Mutating a minibinder against an RsbRD N-terminal domain protein

The target was the bacterial RsbT co-antagonist protein RsbRD N-terminal domain-containing protein.

Target sequence: MDSELKRAHPGHEASVLTRLVNLIEGDAGDLTKSWLAQVRHDASLPNYQRLDNSELYNRAYRVYSHLGKWISRETTKEEIARDYIALGAQRRKEGFALSEVIQALFLIRRTLWRKIMDEGLLDTTYDLYQAIELNDRVTLFFDRAVFFTAVGYERGA

Starting binder: MSFSDLLRRLRRLVRDFDGDDKRDFVRSFDRAARDYRRSSGGSFSDSDYRRAAQFVFFLLTELFR

Folding the sequences together gives this model.
Amino acid sequence: MDSELKRAHPGHEASVLTRLVNLIEGDAGDLTKSWLAQVRHDASLPNYQRLDNSELYNRAYRVYSHLGKWISRETTKEEIARDYIALGAQRRKEGFALSEVIQALFLIRRTLWRKIMDEGLLDTTYDLYQAIELNDRVTLFFDRAVFFTAVGYERGA
Amino acid sequence: MSFSDLLRRLRRLVRDFDGDDKRDFVRSFDRAARDYRRSSGGSFSDSDYRRAAQFVFFLLTELFR
């Protein structure tokens, strides 16, 4: 019954997400271009739309190209906090509304989910199990990133 | 049982899923797909399976447009 779920042996949990994470990190450039297109068409992001793509590119690229780091069980809440508190303070200094900063982060996640949906990565029971586990870890990362971005933004006041 | 009936069953599975037991969820997904396959005389392609899984993933990630 669960032969596909039982194929992995020592390191089953370590390998569950490896294929998906490697695909995403390898396609980080294309994902970032997709994110930029979403930013251009999102009426809730007027201040982002005034910036050139070159000024925005690394904001999404740094997430996609290092996704494994951000969602690793070994990455501490404190490591995420340090980076995203600093992000929030910086975005306030740049004059963005907090709602725009948060929406831009949500678009990073949405673009990632579209990639999973569009790439035929849900062909087997094992693929579906991996995708659900990925969803849990990505959700935790973005919950933390959003919270700490808001903390940093408020402190920058 | 139509493919739409399968999707309604899968929506209920997602609605009732609390996030804690992913193996039971995937097992329930498989059971629904196999029940549909039987009721359709075995005409349930790999593409149909992928579409069903995509629907479930879409619901779990709450990708509303």
């Amino acid at each position: 019954m669960d032969s596909e779920l039982k194929r992995a042996h020592p390191g089953h949990e370590a390998s569950v997400l490896t294929r998906l994470v490697n695909l995403i990190e390898g396609d980080a450039g294309d994902l970032t271009k997709s994110w930029l297109a979403q930013v251009r068409h999102d009426a809730s992001l007027p201040n982002y739309q005034r910036l050139d793509n070159s000024e925005l590119y690394n904001r999404a690229y740094r997430v996609y190209s290092h996704l494994g780091k951000w969602i690793s069980r070994e990455t501490t809440k404190e490591e995420i906090a340090r980076d995203y508190i600093a992000l929030g303070a910086q975005r306030r200094k740049e004059g963005f509304a907090l709602s725009e900063v948060i929406q831009a982060l949500f678009l990073i996640r949405r673009t990632l989910w579209r990639k999973i949906m569009d790439e035929g990565l849900l062909d087997t029971t094992y693929d579906l199990y991996q995708a659900i586990e990925l969803n849990d870890r990505v959700t935790l990362f973005f919950d933390r990133a959003v919270f700490f971005t808001a903390v940093g933004y408020e402190r920058g006041a | 049982m139509s493919f739409s009936d399968l999707l309604r069953r899968l929506r209920r599975l997602v609605r009732d899923f609390d996030g804690d037991d992913k193996r039971d969820f995937v097992r329930s997904f498989d059971r629904a797909a196999r029940d549909y396959r039987r009721s359709s005389g075995g005409s349930f392609s790999d593409s149909d399976y992928r579409r069903a899984a995509q629907f479930v993933f879409f619901l779990l990630t709450e990708l509303f447009r």

All structures and outcomes here were predicted computationally, and none was tested by experiment.

The first candidate, R23→F/A53→D, likely made the binder much looser than the incumbent, at this point the starting design. Binder R23, on helix 2, had lain against target Y129, while A53, on helix 3, grazed target L122 and L128. No reliable complex emerged, perhaps because aspartate put a charge beside those leucines.

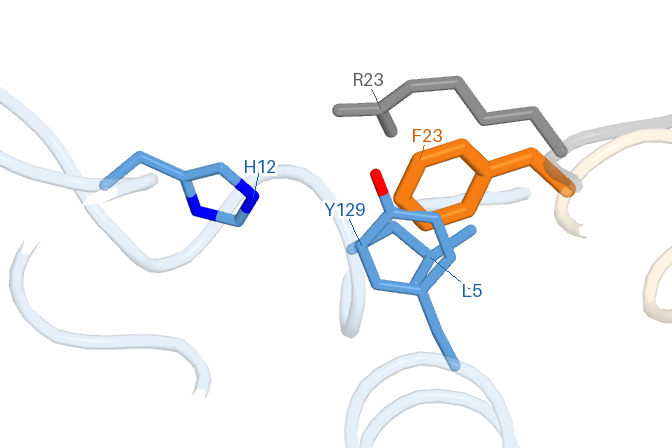
R23→F overlaid on the incumbent's pose near target L5, H12 and Y129, with the old side chain gray, the new one orange and target residues blue. In every panel, a dashed line is a polar contact in that particular model; the discussion ignores those that don't recur across predictions.

With K22→P/Q54→N, predicted affinity fell far below the incumbent's, and the binder could not be placed convincingly. Its K22 had formed salt bridges with target E133 and D136, and its Q54 had hydrogen-bonded to the backbone of target M117. Proline would remove the charge and strain helix 2, while asparagine might fall short of that backbone.

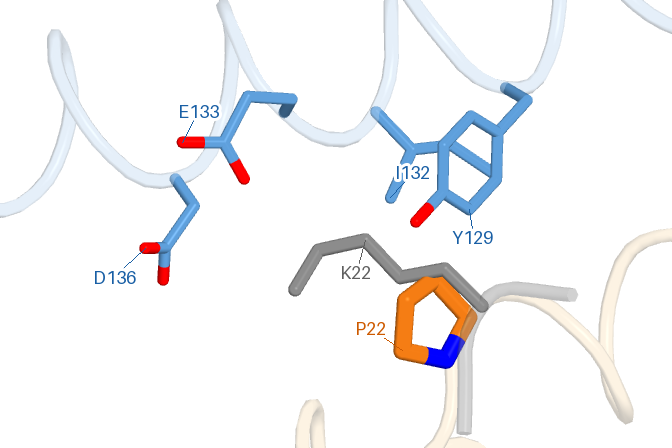
K22→P beside target Y129, I132, E133 and D136.

The affinity computed for R50→L/F57→I trailed the incumbent's badly. Binder F57 had nestled among target W113, I116, M117, L122 and A131, and R50 had paired with target D123. The binding mode became uncertain, plausibly because the pair gave up both a broad aromatic ring and a salt bridge.

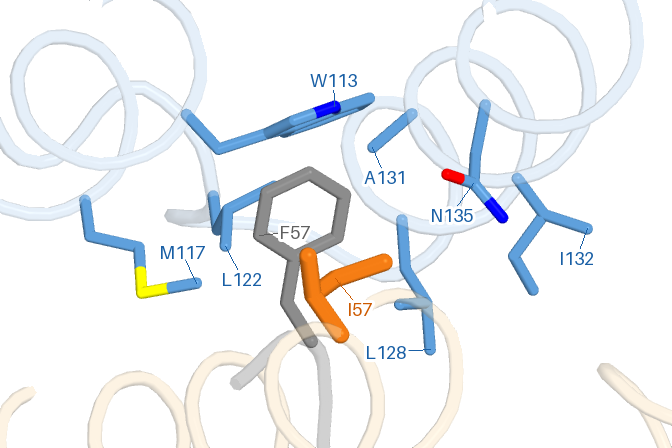
F57→I among target W113, M117, L122, A131 and their neighbors.

Applied to the incumbent, V26→E/F58→Y was predicted to disfavor binding strongly and left no trustworthy pose. Binder V26 had rested on target T125 and Y129, and F58 on target M117. Burying a carboxylate in place of the valine seemed the likelier problem, since tyrosine added only a hydroxyl.

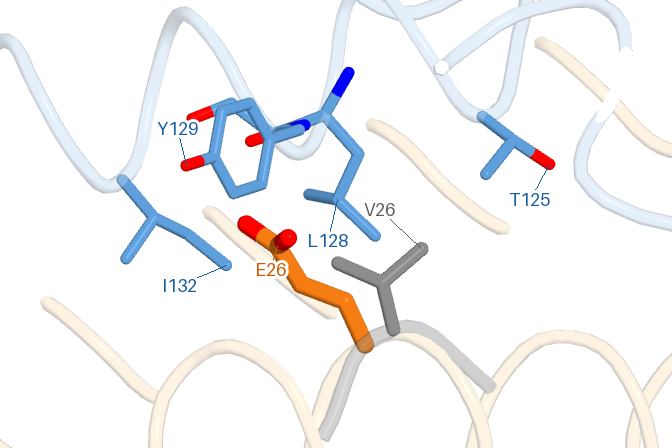
V26→E overlaid on the incumbent's pose near target T125, L128, Y129 and I132.

For Y49→R/Q54→R, the prediction was a worse binder. The arginines kept the hydrogen bonds to target T125 and the M117 backbone, but lost the packing of Y49 on target D123 and T124 and of Q54 on M117. Binder D30 gained contact with T125, apparently too little to compensate.

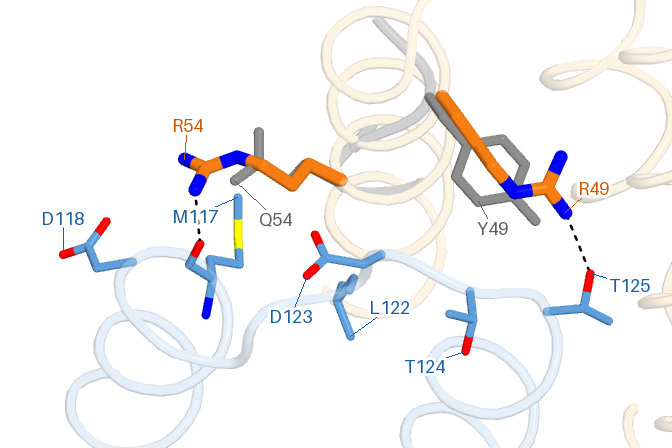
Y49→R/Q54→R near target M117, D123, T124 and T125.

F57→I/L60→S/F64→W likely produced a far looser binder than the incumbent. Besides losing its ring at 57, the binder traded L60, which had covered target I132, for a small polar residue. F64 had only brushed target R110. No dependable pose remained, and I suspected the loss of hydrophobic surface on helix 3.

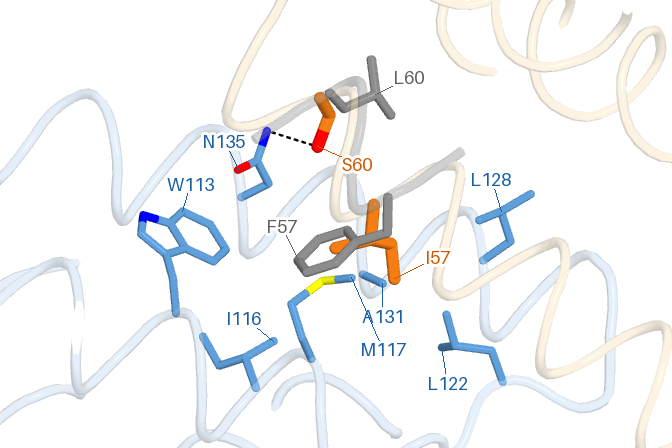
F57→I/L60→S near target W113, M117, A131 and N135.

The modelled affinity of K22→N/R65→T was much higher than the incumbent's, and this candidate took over. Binder N22 still lay against target Y129 and I132, but met E133 and D136 with hydrogen bonds instead of salt bridges. A short amide may suit those carboxylates by being less flexible than lysine. Neither residue at the binder's C-terminal position 65 made lasting contact, and F58 drifted from target M117, so the contacts did not fully explain so large a gain.

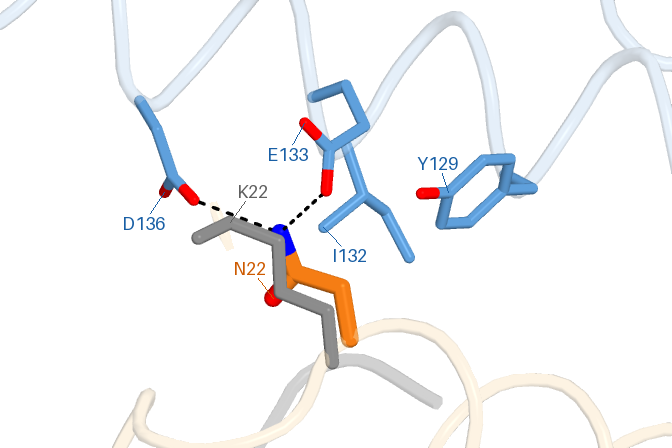
K22→N beside target Y129, I132, E133 and D136.

The affinity predicted for F58→Y/L60→V/E62→Q exceeded the incumbent's, and all three mutations were carried forward. Binder Y58 restored packing on target M117, V60 only skimmed target I132 and N135, and position 62 stayed clear of the target. The renewed methionine contact may have helped. Tyrosine was evidently tolerated at 58, which strengthened the earlier suspicion of V26→E.

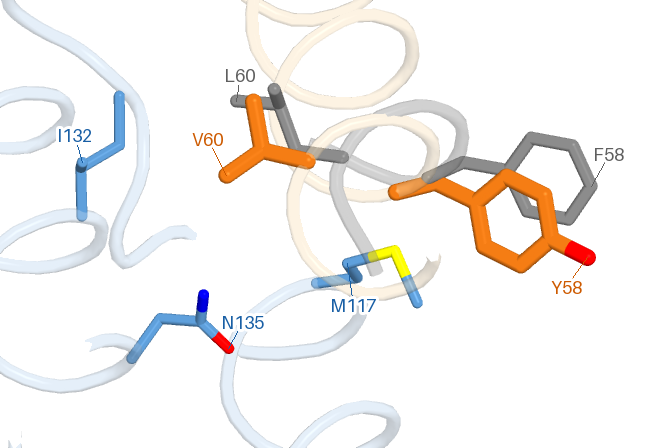
F58→Y/L60→V near target M117, I132 and N135.

In the model, F57→I/T61→H weighed heavily against binding. Binder I57 reached target I132 but let go of I116 and L122. H61 stayed on target W113, as threonine had, and added a hydrogen bond to N135. However, binder Y58 left M117 and Y49 lost a hydrogen bond to T125, suggesting that helix 3 sat less well.

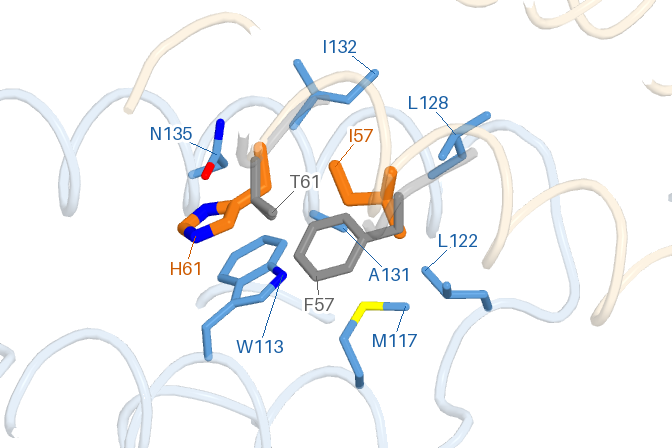
F57→I/T61→H among target W113, M117, L122, I132 and N135.

N22→Y/F29→H came out as probably a much worse binder, with no settled placement. Tyrosine may have been too bulky to reproduce the hydrogen bonds from binder N22 to target E133 and D136. Histidine, meanwhile, put a polar ring where binder F29 had leaned on target L128.

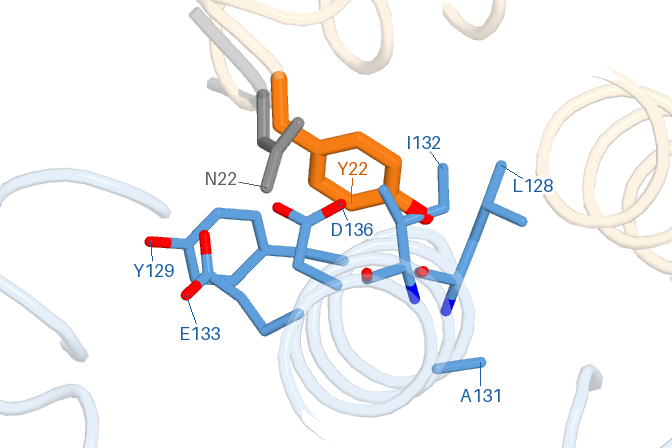
N22→Y overlaid on the incumbent's pose near target Y129, I132, E133 and D136.

D30→E/R50→L likely loosened binding considerably relative to the incumbent, and its pose was unreliable. Binder D30 had made only glancing contact with target T125, whereas R50 had formed the salt bridge with target D123. Leucine offers an aspartate no partner, so it was the more natural suspect.

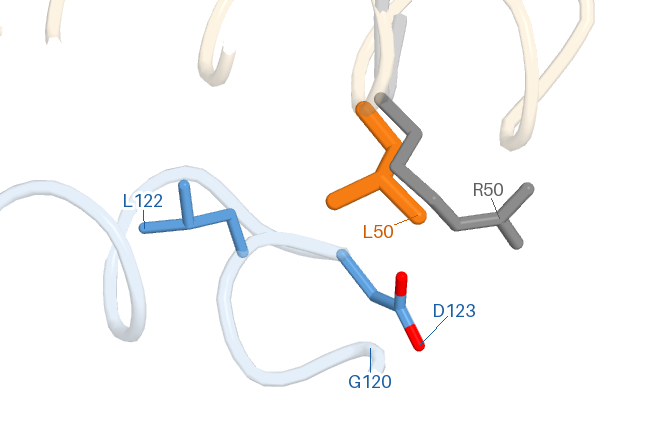
R50→L overlaid on the incumbent's pose near target G120, L122 and D123.

For Y49→K/A53→V, computed affinity was far lower than the incumbent's. Binder Y49 had lain along target D123 and T124 and hydrogen-bonded to T125, while lysine merely grazed D123. V53 gained packing on target L122 and L128, and binder V56 reached L128, but F57 slipped off I116. The added hydrophobic contact apparently did not repay those losses.

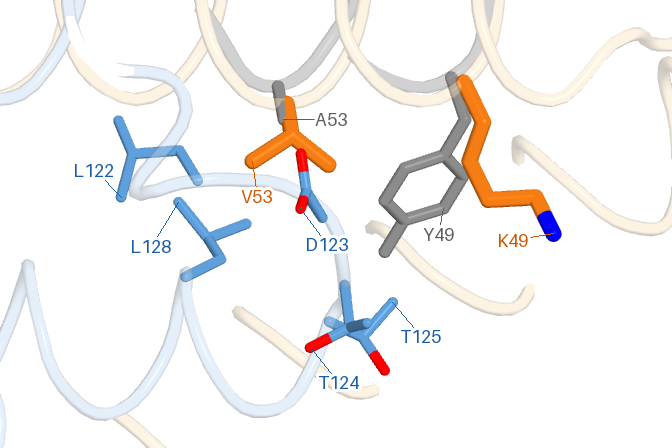
Y49→K/A53→V near target L122, D123, T124, T125 and L128.

The expected affinity of F29→Y/F57→V fell well short of the incumbent's, and no credible complex formed in the prediction. Valine was probably too small for the pocket that binder F57 had filled between target W113 and L122. The new hydroxyl at binder position 29 might also have sat poorly against target L128.

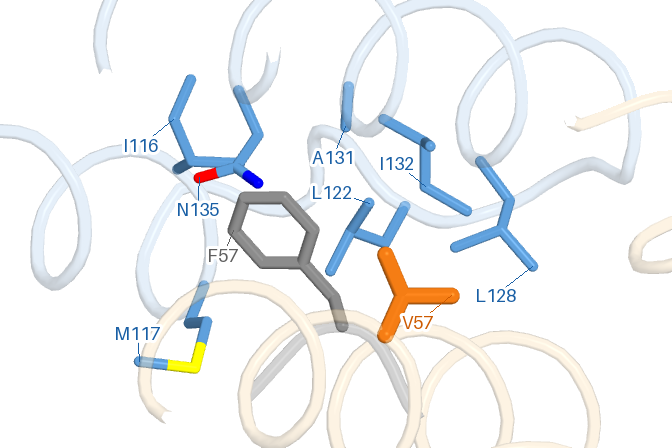
F57→V overlaid on the incumbent's pose among target I116, M117, L122 and A131.

Applied to the incumbent, A53→L/T61→V was predicted to favor binding, and both mutations were kept. Where alanine had hardly reached the target, binder L53 spread across L122, D123, T124 and L128. V61 retained threonine's contact with target W113 and added M117. Binder Y49 gave up its packing on D123 and T124, but F29 gained T125 and V56 gained L128. Fuller nonpolar coverage was a plausible explanation, though neither mutation was tested alone.

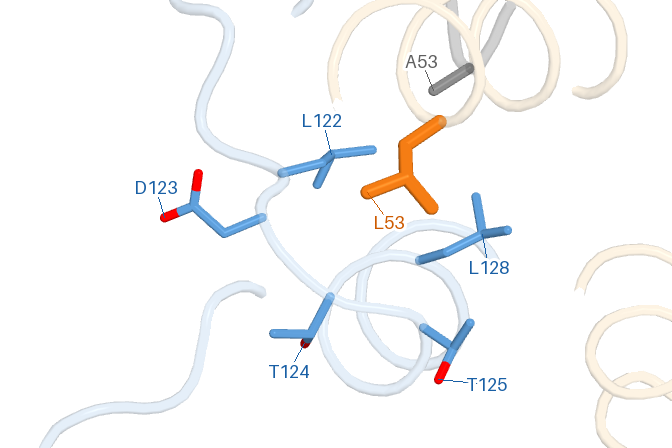
A53→L against target L122, D123, T124, T125 and L128.

The prediction for R27→E/F57→M was a far worse binder. Binder position 27 had no persistent target contact before or after. M57 picked up target L128 and I132 but lost I116, while binder Q54 and Y58 released M117 and V60 released I132. A flexible chain may have supported its neighbors less well than the flat ring, although the charge reversal could also have mattered.

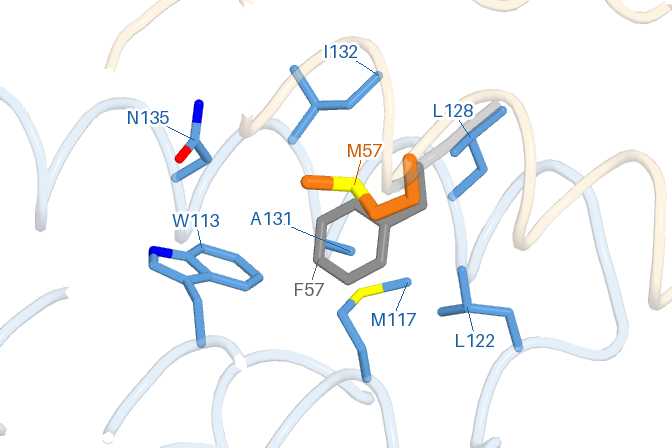
F57→M among target W113, M117, L122, L128, A131 and I132.

R27→M/F57→L/V61→M likely made the binder looser than the incumbent. Binder M27 stayed off the target, and L57 lost target W113 and I116 while gaining L128. The longer M61 held W113 and reached I116 and N135, perhaps partly filling the vacated space. The hydrogen bond from binder Q54 disappeared, as did the packing of R50 on target D123 and T65 on target R109.

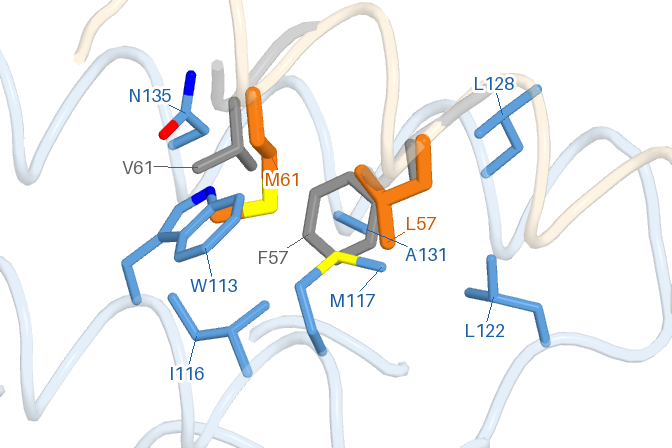
F57→L/V61→M among target W113, I116, M117, L122 and N135.

Predicted affinity for N22→Q/R50→Y was much lower than the incumbent's. Binder Q22 still touched target Y129 and I132 but no longer hydrogen-bonded to E133 and D136, as though the extra methylene had misplaced the amide. Y50 lay on target D123 without arginine's complementary charge. Binder F57 also lost W113, and Q54 its backbone hydrogen bond.

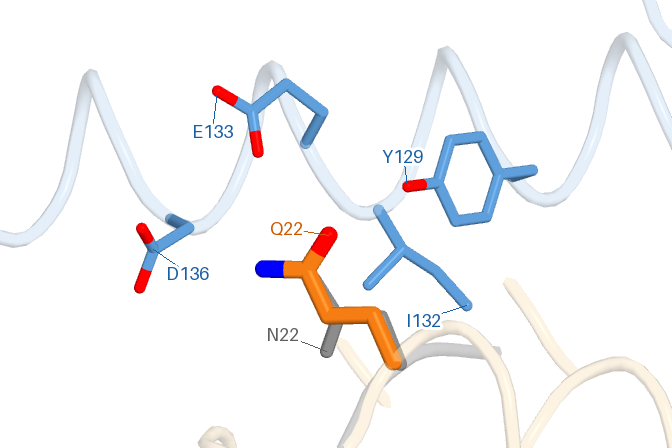
N22→Q beside target Y129, I132, E133 and D136.

R50→H/V61→Y was computed to disfavor binding sharply. Binder H50 scarcely reached target D123, on which arginine had rested. Y61 contacted target W113 and M117 as valine had, but binder F57 lost W113, V60 lost I132 and Q54 lost its hydrogen bond. The large ring may have crowded helix 3 out of position.

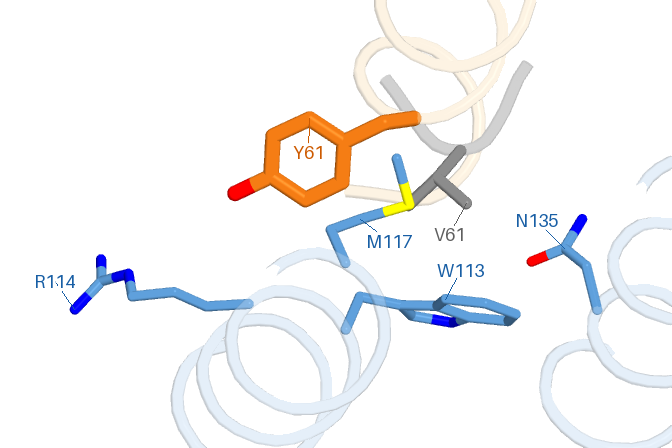
V61→Y near target W113, R114, M117 and N135.

N22→K/T65→R, which restored two starting residues, was probably a worse binder than the incumbent. Binder K22 regained its salt bridges with target E133 and D136 in place of asparagine's hydrogen bonds, while R65 lost the contact threonine had by now made with target R109. This agreed with the earlier gain, but again left the two positions unseparated.

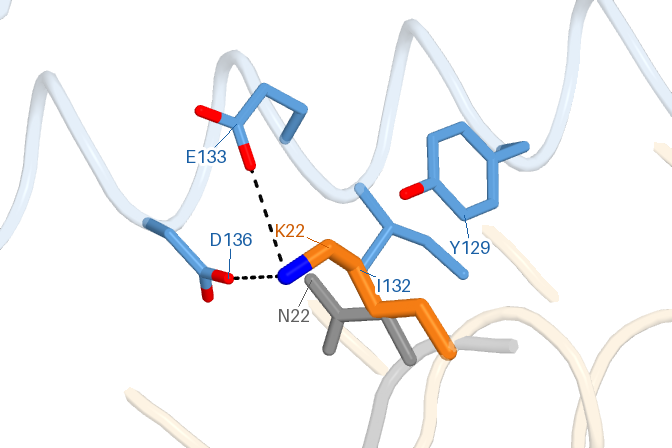
N22→K beside target Y129, I132, E133 and D136.

The best design overall was therefore K22→N/A53→L/F58→Y/L60→V/T61→V/E62→Q/R65→T, with a confidently modelled interface and far better predicted binding than the start.

Final binder: MSFSDLLRRLRRLVRDFDGDDNRDFVRSFDRAARDYRRSSGGSFSDSDYRRALQFVFYLVVQLFT

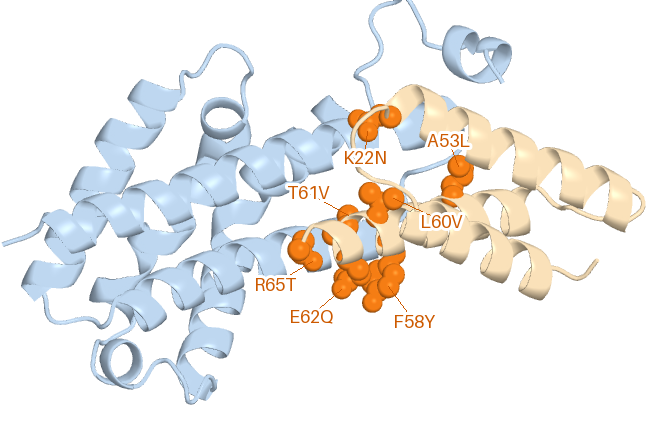
The final complex, with the target pale blue, the binder pale orange and side chains that differ from the start as orange spheres.

Bearing in mind that mutations always came in combination, the predictions favored a largely hydrophobic face with well-placed polar partners. On binder helix 3, they favored phenylalanine at 57 in the pocket formed by target W113, I116, M117, L122 and A131, leucine at 53 over L122 and L128, and a compact valine at 61 against W113 and M117, with Y58 and V60 alongside. On binder helix 2, F25, V26 and F29 supplied nonpolar cover for target I132, Y129 and L128. The preferred polar partners were asparagine at 22 for target E133 and D136, paired with threonine at 65, arginine at 50 beside target D123, and glutamine at 54 for the M117 backbone.

The predictions argued against candidates that replaced F57 or R50, put an acid at 26 or 53, introduced a more polar ring at 29 or a ring at 61, or placed proline or a longer side chain at 22. They also suggested that new contacts were seldom worthwhile when neighboring residues lost their hold on the target.